# Design review: an antibody Fv against a Mycobacteriaceae VOC family protein

The starting design was an antibody Fv modelled across the loops and strands of a VOC family protein from Mycobacteriaceae. Every structure and binding verdict here was computed, not measured.

Target: MSVLRVLHLPEFYFGDDAVVAAFDDAGLGVLVAALEQAHVHGASQIEHPGHAHHFLVQASAADLELRADRVRWRLDRATITEMIDKLAALKHGTSGHHYVDIDTPAKTLVLSLNEYLDTSWINTPTVNL

Starting design: VH: QVQLQQSGAELVRPGASVTLSCKASGYNSTIYTMHWVKQTPVHGLEWIGTIELDFGMSAYNQKFKGKAILTAGKSSSTAYMELRSLTSEDSAVYYCTGFKSGIEYWGQGTLVTVSA VL: DVVMTQTPLSLPVSLGDQASISCRSSQSLLRSSGENLLHWYLQKPGQSPNLLIYKGSNRSSGVPDRFSGSGSGTDFTLKISRVEAEDLGVYFCSQERLSPQTFGGGTKLEIK

Modelled complex:
């Protein structure tokens, strides 16, 4: 199953909030395909029970809206091209990230491959129990 | 007014593991993301990895993947770093760092000495 | 990895002198937003590093205005207009533009 997780994280990037899109290799592929479809057709979506992604091309500055059941990606075409290029660059490595400027809900979108995906506290030895 | 308090110095044998801790304390001290940094005379300062504390999500410098394991503590604003299969190359001062309200805080450092 | 090269390695000064420290990165640290993801730290003897300048030119809270950062892209400079005794220590630059984050080798500011 592919992983594509989008979180608004407080004080994440040198004291600033960031939106982190964390994905595995399969999730990267799904995200690129959705961006390519949106670039061609003006819109696209990734359907997933419980968490959908909707992509819309717009003229104004890129933004994301994070709702309980969906992420809405409203992207200008220049940002879509930038994201596709940066995601293609990530494919050549095992893990890593790139930054993309957005307007809301934070000024920075982090595109993160094979990072920030594990839930290591679930497997942490109980130290304070 | 935030302080990052690190665990005390460690003297350990090669092949062993050690776990270091870092905890934020003070007024309004919730830290959401902590970073670990290694300092040696030979290599200077090196980023080890980052942990987001609400979800226990981490990213690592590939150089330290498998050597360091970052975990979130059950207590608020607490992080742990396990260093595994210690060698003399792991002898260093280890720092944790994080931001709160636009200010970057560093722990006092933990000296790890690996000696036969 | 992005290599951060600092010059000089050692900078002897008299109190009251101006000091200038250079940091050069192997890749551009400039974002499309116009921000440079280059930071400066001071590590005083026996202490942890402390942030002085972030994103090229912004002083961290509590840092005196005798410290200034300039430059863009690959070449950056930290200047101290009038060195005081409390300014002595090792200065590091760092970048956070590309993973992994990397640091310069340091510049020791010391009294002649």
């Amino acid at each position: 199953m592919s992983v594509l997780r989008v979180l608004h994280l407080p004080e994440f990037y040198f004291g600033d909030d960031a939106v982190v899109a964390a994905f595995d290799d399969a999730g990267l592929g799904v995200l690129v395909a959705a961006l390519e479809q949106a670039h061609v057709h003006g819109a696209s979506q990734i359907e997933h029970p419980g968490h959908a992604h909707h992509f819309l091309v717009q003229a104004s500055a890129a933004d994301l809206e994070l709702r309980a059941d969906r992420v809405r990606w409203r992207l200008d075409r220049a940002t879509i091209t930038e994201m596709i290029d940066k995601l293609a660059a990530l494919k050549h490595g095992t893990s890593g990230h790139h930054y993309v400027d957005i307007d809301t809900p934070a000024k920075t979108l982090v595109l993160s491959l094979n990072e920030y995906l594990d839930t290591s506290w679930i497997n942490t030895p109980t130290v304070n129990l | 007014q935030v302080q990052l308090q690190q665990s005390g110095a460690e003297l350990v044998r090669p092949g062993a593991s050690v776990t270091l801790s870092c905890k934020a304390s003070g007024y309004n001290s919730t830290i959401y993301t902590m970073h670990w940094v290694k300092q040696t005379p030979v290599h200077g300062l090196e980023w080890i990895g980052t942990i987001e504390l609400d979800f226990g999500m981490s990213a690592y410098n590939q150089k330290f993947k498998g050597k360091a394991i970052l975990t979130a503590g059950k207590s608020s604003s607490t992080a742990y770093m396990e260093l595994r299969s210690l060698t003399s190359e792991d002898s260093a001062v280890y720092y944790c760092t994080g931001f709160k309200s636009g200010i970057e805080y560093w722990g006092q450092g933990t000296l790890v000495t690996v000696s036969a | 990895d992005v290599v951060m090269t600092q010059t000089p390695l050692s900078l002897p000064v008299s109190l009251g002198d101006q000091a200038s420290i250079s940091c050069r990165s192997s890749q551009s640290l400039l974002r499309s937003s116009g921000e440079n993801l280059l930071h400066w730290y001071l590590q005083k003897p026996g202490q942890s590093p402390n942030l002085l300048i972030y994103k090229g030119s912004n002083r961290s809270s509590g840092v005196p205005d005798r410290f200034s950062g300039s430059g863009s892209g690959t070449d950056f400079t930290l200047k101290i207009s009038r060195v005081e005794a409390e300014d002595l220590g090792v200065y590091f630059c760092s970048q956070e533009r590309l993973s992994p984050q990397t640091f310069g080798g340091g510049t020791k500011l010391e009294i002649k």

Numbering is sequential along each chain; binder residues carry VH or VL, and unprefixed residues are the target's. Both chains gathered around the P10–G15 loop. CDR-H2 lay against L7, L9, Y116 and W121, while CDR-L1 reached D101 and T108.

## 1. VH position 32

The first candidate changed Y to F at position 32 of VH, where the CDR-H1 tyrosine rested against P10 and E11. Predicted affinity stood below that of the starting design. Phenylalanine made no steady contact, suggesting that the hydroxyl helped seat the ring.

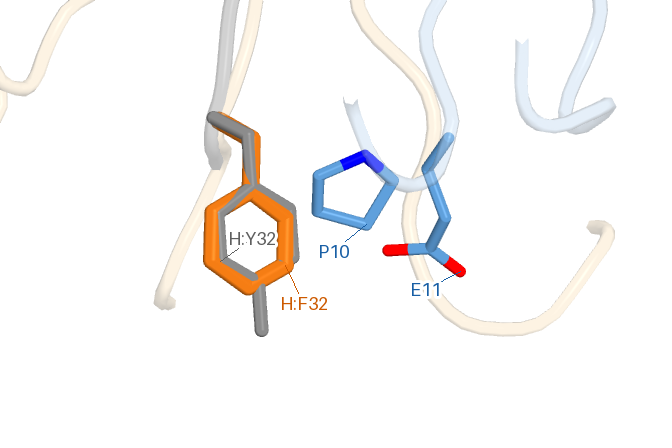
VH Y to F at position 32 beside P10 and E11, with the old side chain gray, the new orange and target residues blue. Here and below, any dashes link polar atoms that lie close in one sampled model; a bond that most other predictions lack is treated as absent in the text.

## 2. VL position 97

In CDR-L3, R to N at position 97 replaced an arginine lying near K86. The variant was a keeper, predicted to bind better, and became the incumbent. Asparagine only grazed H97, H98 and Y99, while VL R31 gained a hydrogen bond to Y13. Relief of repulsion between positive charges was the likely benefit.

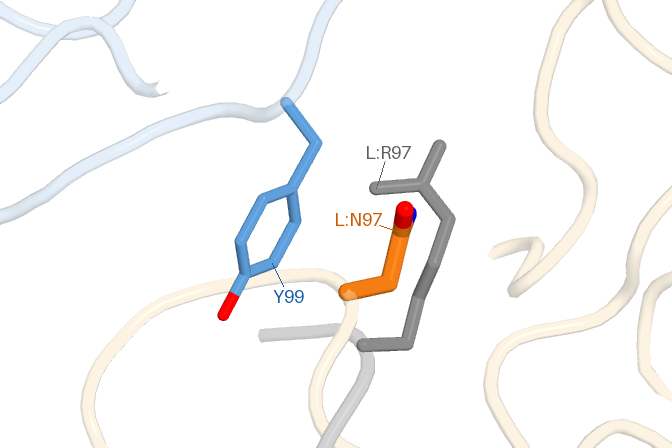
VL R to N at position 97, with Y99.

## 3. VH 32, 54, 59 and VL 37

VH took Y to E at position 32, D to I at 54 and A to I at 59; VL took L to D at 37. The originals respectively touched P10 and E11, brushed W121, met E115 and Y116, and lay against Y13 and Y99. The computed call: far worse. No reliable pose emerged to explain it, though new carboxylates at packing sites may have been costly.

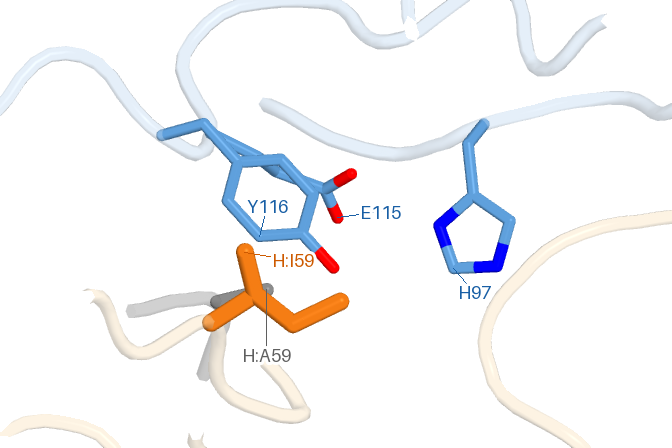
VH A to I at position 59, with H97, E115 and Y116.

## 4. VH 32, 58 and VL 37, 97

This candidate combined VH Y to S at position 32 and S to L at 58 with VL L to I at 37 and N to Q at 97. VH S58 had hydrogen-bonded to Y116 and D118; the others bordered P10, E11, Y13 and the H97–Y99 strand. Predicted verdict: a large loss. The pose was too uncertain to suggest a culprit.

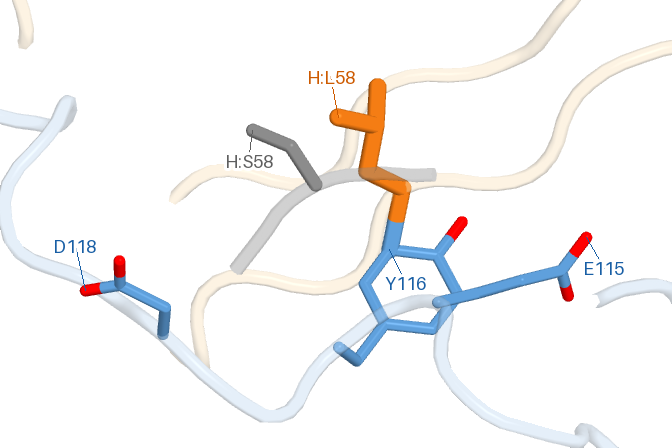
VH S to L at position 58, with E115, Y116 and D118.

## 5. VH position 52

In CDR-H2, E to Q at position 52 neutralized a side chain lying against L9. Modelled affinity stood about level with that of the incumbent, which was retained. Glutamine touched F12 as well as L9, but removing the charge apparently offered little by itself.

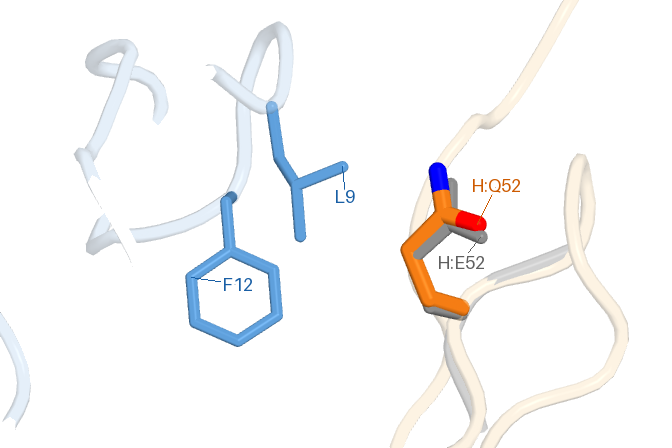
VH E to Q at position 52, with L9 and F12.

## 6. VH position 33

T to I at position 33 altered a CDR-H1 residue nestled against F12. The variant was dropped, predicted to bind far worse. Isoleucine still met F12, while VL R31 lost its hydrogen bond to Y13. Extra bulk on a β-branched side chain may have fitted poorly, but the contacts did not explain so large a loss.

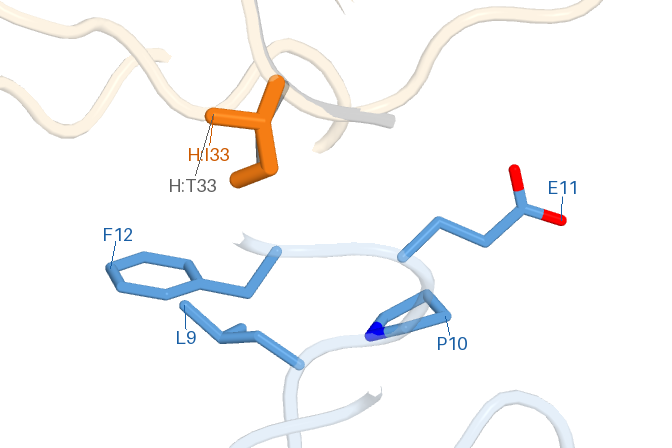
VH T to I at position 33, with L9 through F12.

## 7. VH 57, 100 and VL 31, 99

VH received M to V at position 57 and K to N at 100; VL received R to M at 31 and S to L at 99. VH M57 had contacted L7 and Y116, and VL S99 met G96 and H97. VH K100 and VL R31 had formed salt bridges with E11 and D101 respectively. The predicted call: far worse. Both bridges vanished, probably outweighing new contacts with F12, Y13 and E115, although no substitution was isolated.

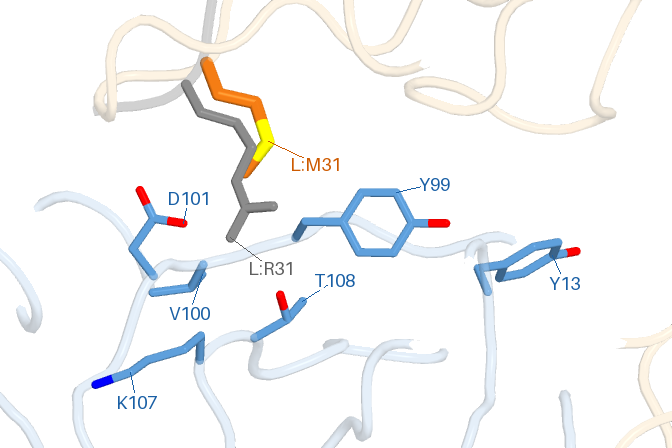
VL R to M at position 31, with Y13, Y99, D101 and T108.

## 8. VH 56, 99 and VL 32, 98

The substitutions were VH G to L at position 56 and F to A at 99, plus VL S to D at 32 and L to I at 98. In order, the originals skimmed D118–W121, covered F14 and G15, hydrogen-bonded to D101 and touched H98. Computed verdict: a loss. Their G15, D101 and H98 contacts disappeared, and VL D32 sat near the likewise negative E82; any of these could have contributed.

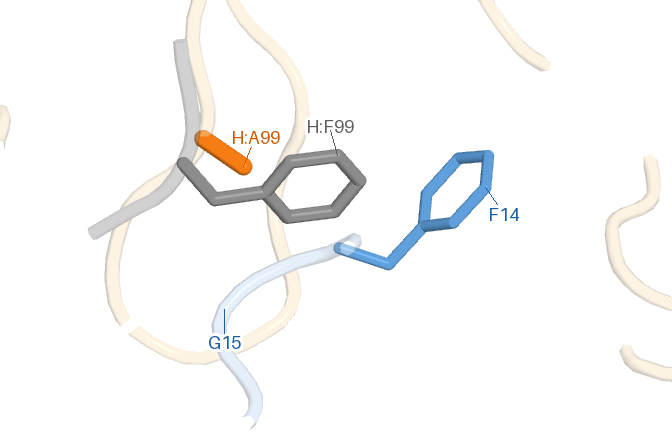
VH F to A at position 99, with F14 and G15.

## 9. VH position 53

L to Y at position 53 enlarged a CDR-H2 residue that just reached W121. Expected affinity fell below the incumbent's. Tyrosine remained equally peripheral, and contacts gained elsewhere with L7 and S120 left the decline unexplained.

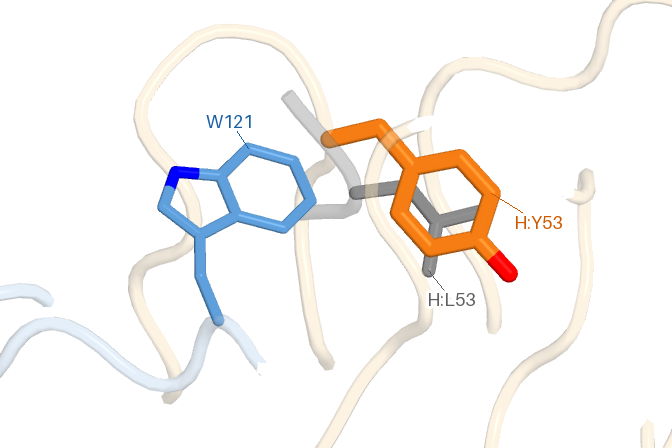
VH L to Y at position 53, with W121.

## 10. VH position 52

E to Y at position 52 replaced the CDR-H2 glutamate beside L9. This variant was kept as the incumbent, with better predicted binding. Tyrosine spanned L9, P10 and F12 and hydrogen-bonded to the P10 backbone. VH T33 gained bonds to the E11 and F12 backbone, though VH S101 lost its bond to E11. Since glutamine had changed little, the ring's reach and hydroxyl probably mattered more than neutrality.

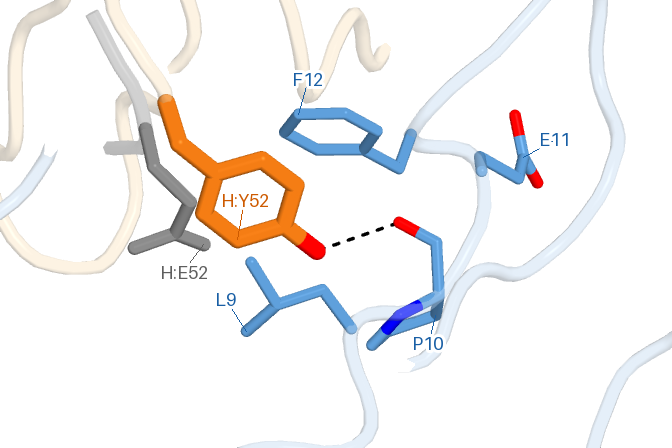
VH E to Y at position 52, with L9 through F12.

## 11. VH position 57

M to F at position 57 exchanged a CDR-H2 methionine now lying among L7, L9, Y116 and W121. The modelled call: worse. Phenylalanine kept those neighbors, but VL R31 and VL S33 lost packing against D101. The rigid ring may have shifted how the Fv sat.

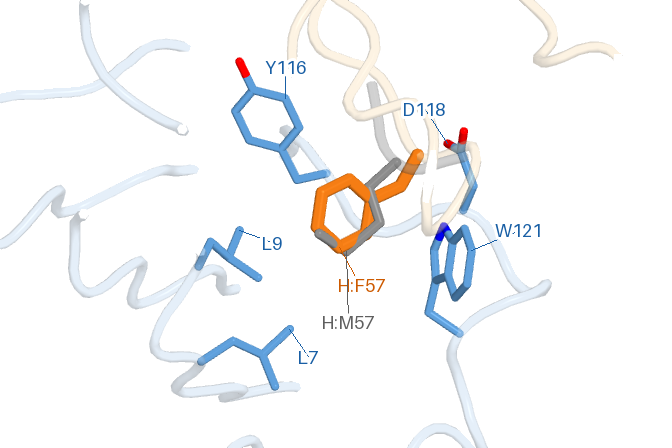
VH M to F at position 57, with L7, L9, Y116 and W121.

## 12. VH position 99

In CDR-H3, F to W at position 99 enlarged the ring over F14 and G15. Predicted verdict: neutral, so the incumbent stayed. Tryptophan held F14 but not G15, and VL L37 replaced VL Y54 against F14, plausibly an even trade.

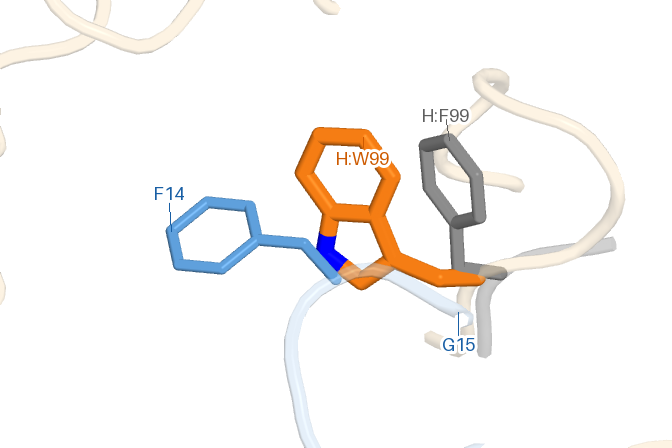
VH F to W at position 99, with F14 and G15.

## 13. VH 33, 54, 57 and VL 33

VH took T to L at position 33, D to L at 54 and M to L at 57; VL took S to N at 33. VH T33 had engaged E11 and F12, VH D54 lacked a steady partner, VH M57 occupied the patch around Y116, and VL S33 bonded to D101. Predicted affinity rose above the incumbent's, and all four were carried forward.

VH L33 met F12, VH L54 grazed V127, and VH L57 contacted L9, Y116, D118 and W121, while VL N33 kept a backbone bond to D101. Leucines plausibly suited this largely nonpolar surface, but no single substitution could be credited.

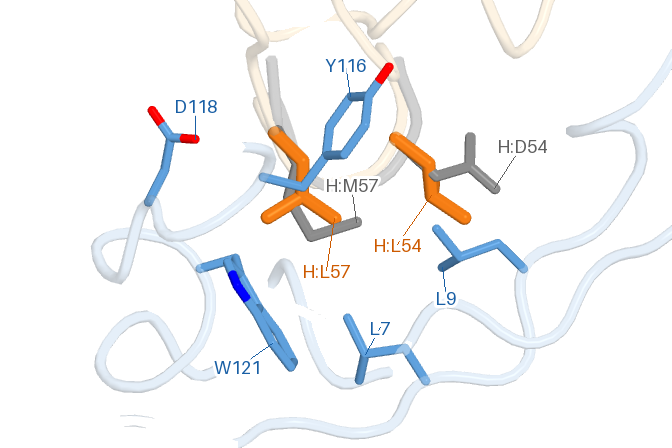
VH M to L at position 57 and D to L at 54, with L9, Y116, D118 and W121.

## 14. VH position 55

F to Y at position 55 added a hydroxyl to the CDR-H2 ring touching L9, W121 and V127. The variant brought no clear predicted gain or loss and was set aside. Tyrosine kept L9 and W121, suggesting that the lost V127 contact mattered little.

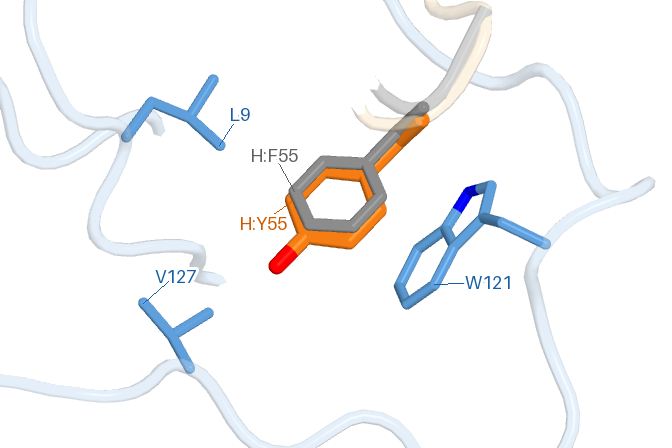
VH F to Y at position 55, with L9, W121 and V127.

## 15. VH 55, 58 and VL 32, 97

VH F to Y at position 55 returned with S to P at 58, alongside VL S to T at 32 and N to L at 97. VH F55 had touched L9, W121 and V127; VH S58 bonded to Y116 and D118; VL S32 bonded to D101; VL N97 skimmed H97 and Y99. The computed call: no real difference, leaving the incumbent in place. The Y116 and D101 bonds survived, and added contact with S120 and Y99 perhaps offset losses at D118 and W121.

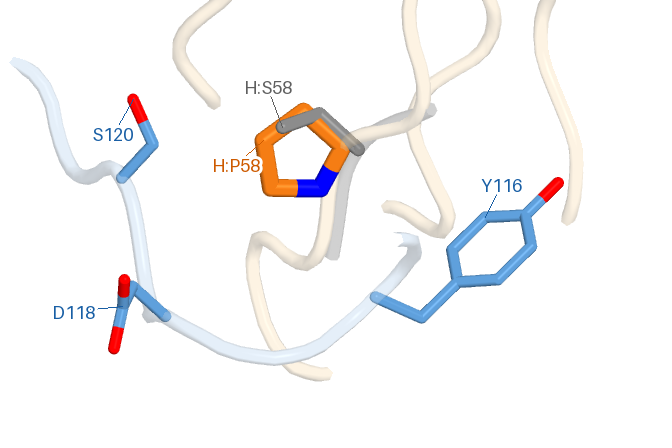
VH S to P at position 58, with Y116, D118 and S120.

## 16. VL position 31

R to D at position 31 reversed the charge of a CDR-L1 residue that salt-bridged D101, hydrogen-bonded to Y13 and T108, and leaned on Y99. Predicted verdict: a large loss. Aspartate scarcely reached K86 and Y99, and VL S32 bonded to E82 instead of D101. A short, negative side chain presumably could not sustain the network around that acidic residue.

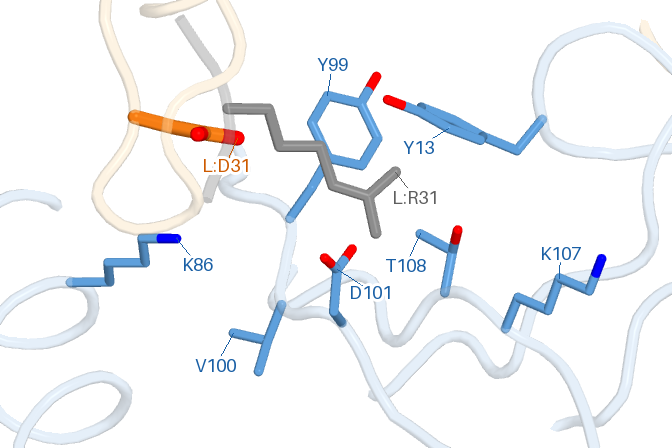
VL R to D at position 31, with Y13, K86, Y99, D101 and T108.

## The final design and the target's preferences

Candidate 13 was the best overall, predicted to bind far better than the start, with a confidently modelled interface. It carried VH L33, Y52, L54 and L57, and VL N33 and N97.

Final design: VH: QVQLQQSGAELVRPGASVTLSCKASGYNSTIYLMHWVKQTPVHGLEWIGTIYLLFGLSAYNQKFKGKAILTAGKSSSTAYMELRSLTSEDSAVYYCTGFKSGIEYWGQGTLVTVSA VL: DVVMTQTPLSLPVSLGDQASISCRSSQSLLRSNGENLLHWYLQKPGQSPNLLIYKGSNRSSGVPDRFSGSGSGTDFTLKISRVEAEDLGVYFCSQENLSPQTFGGGTKLEIK

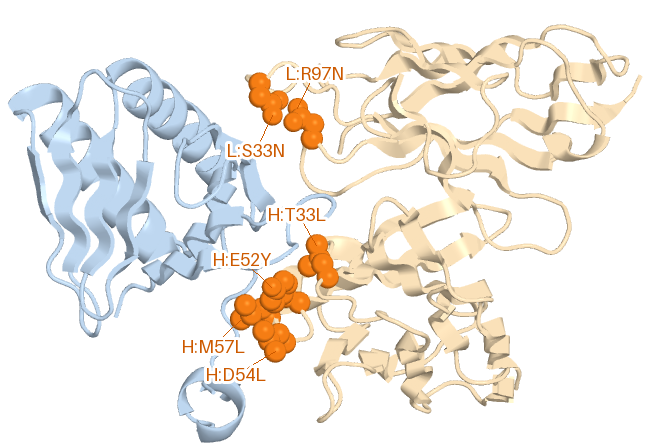
The final complex, with the target pale blue, the binder pale orange and side chains differing from the start as orange spheres.

The predictions favored arginine at VL 31 facing D101, supported by hydrogen-bonding neighbors, and an uncharged residue at VL 97. Along L9–G15, they favored tyrosines at VH 32 and 52 and, on evidence partly from combined substitutions, an aromatic at VH 99 and lysine at VH 100. The L9, Y116 and W121 patch suited an aromatic at VH 55 and leucine at VH 57, with the VH 58 backbone bonded to Y116. Leucines at VH 33, 54 and 57 were supported only as a group, together with VL N33.

The predictions argued against like charges near D101 or K86, isoleucine at VH 33, phenylalanine at VH 32 or 57, and tyrosine at VH 53.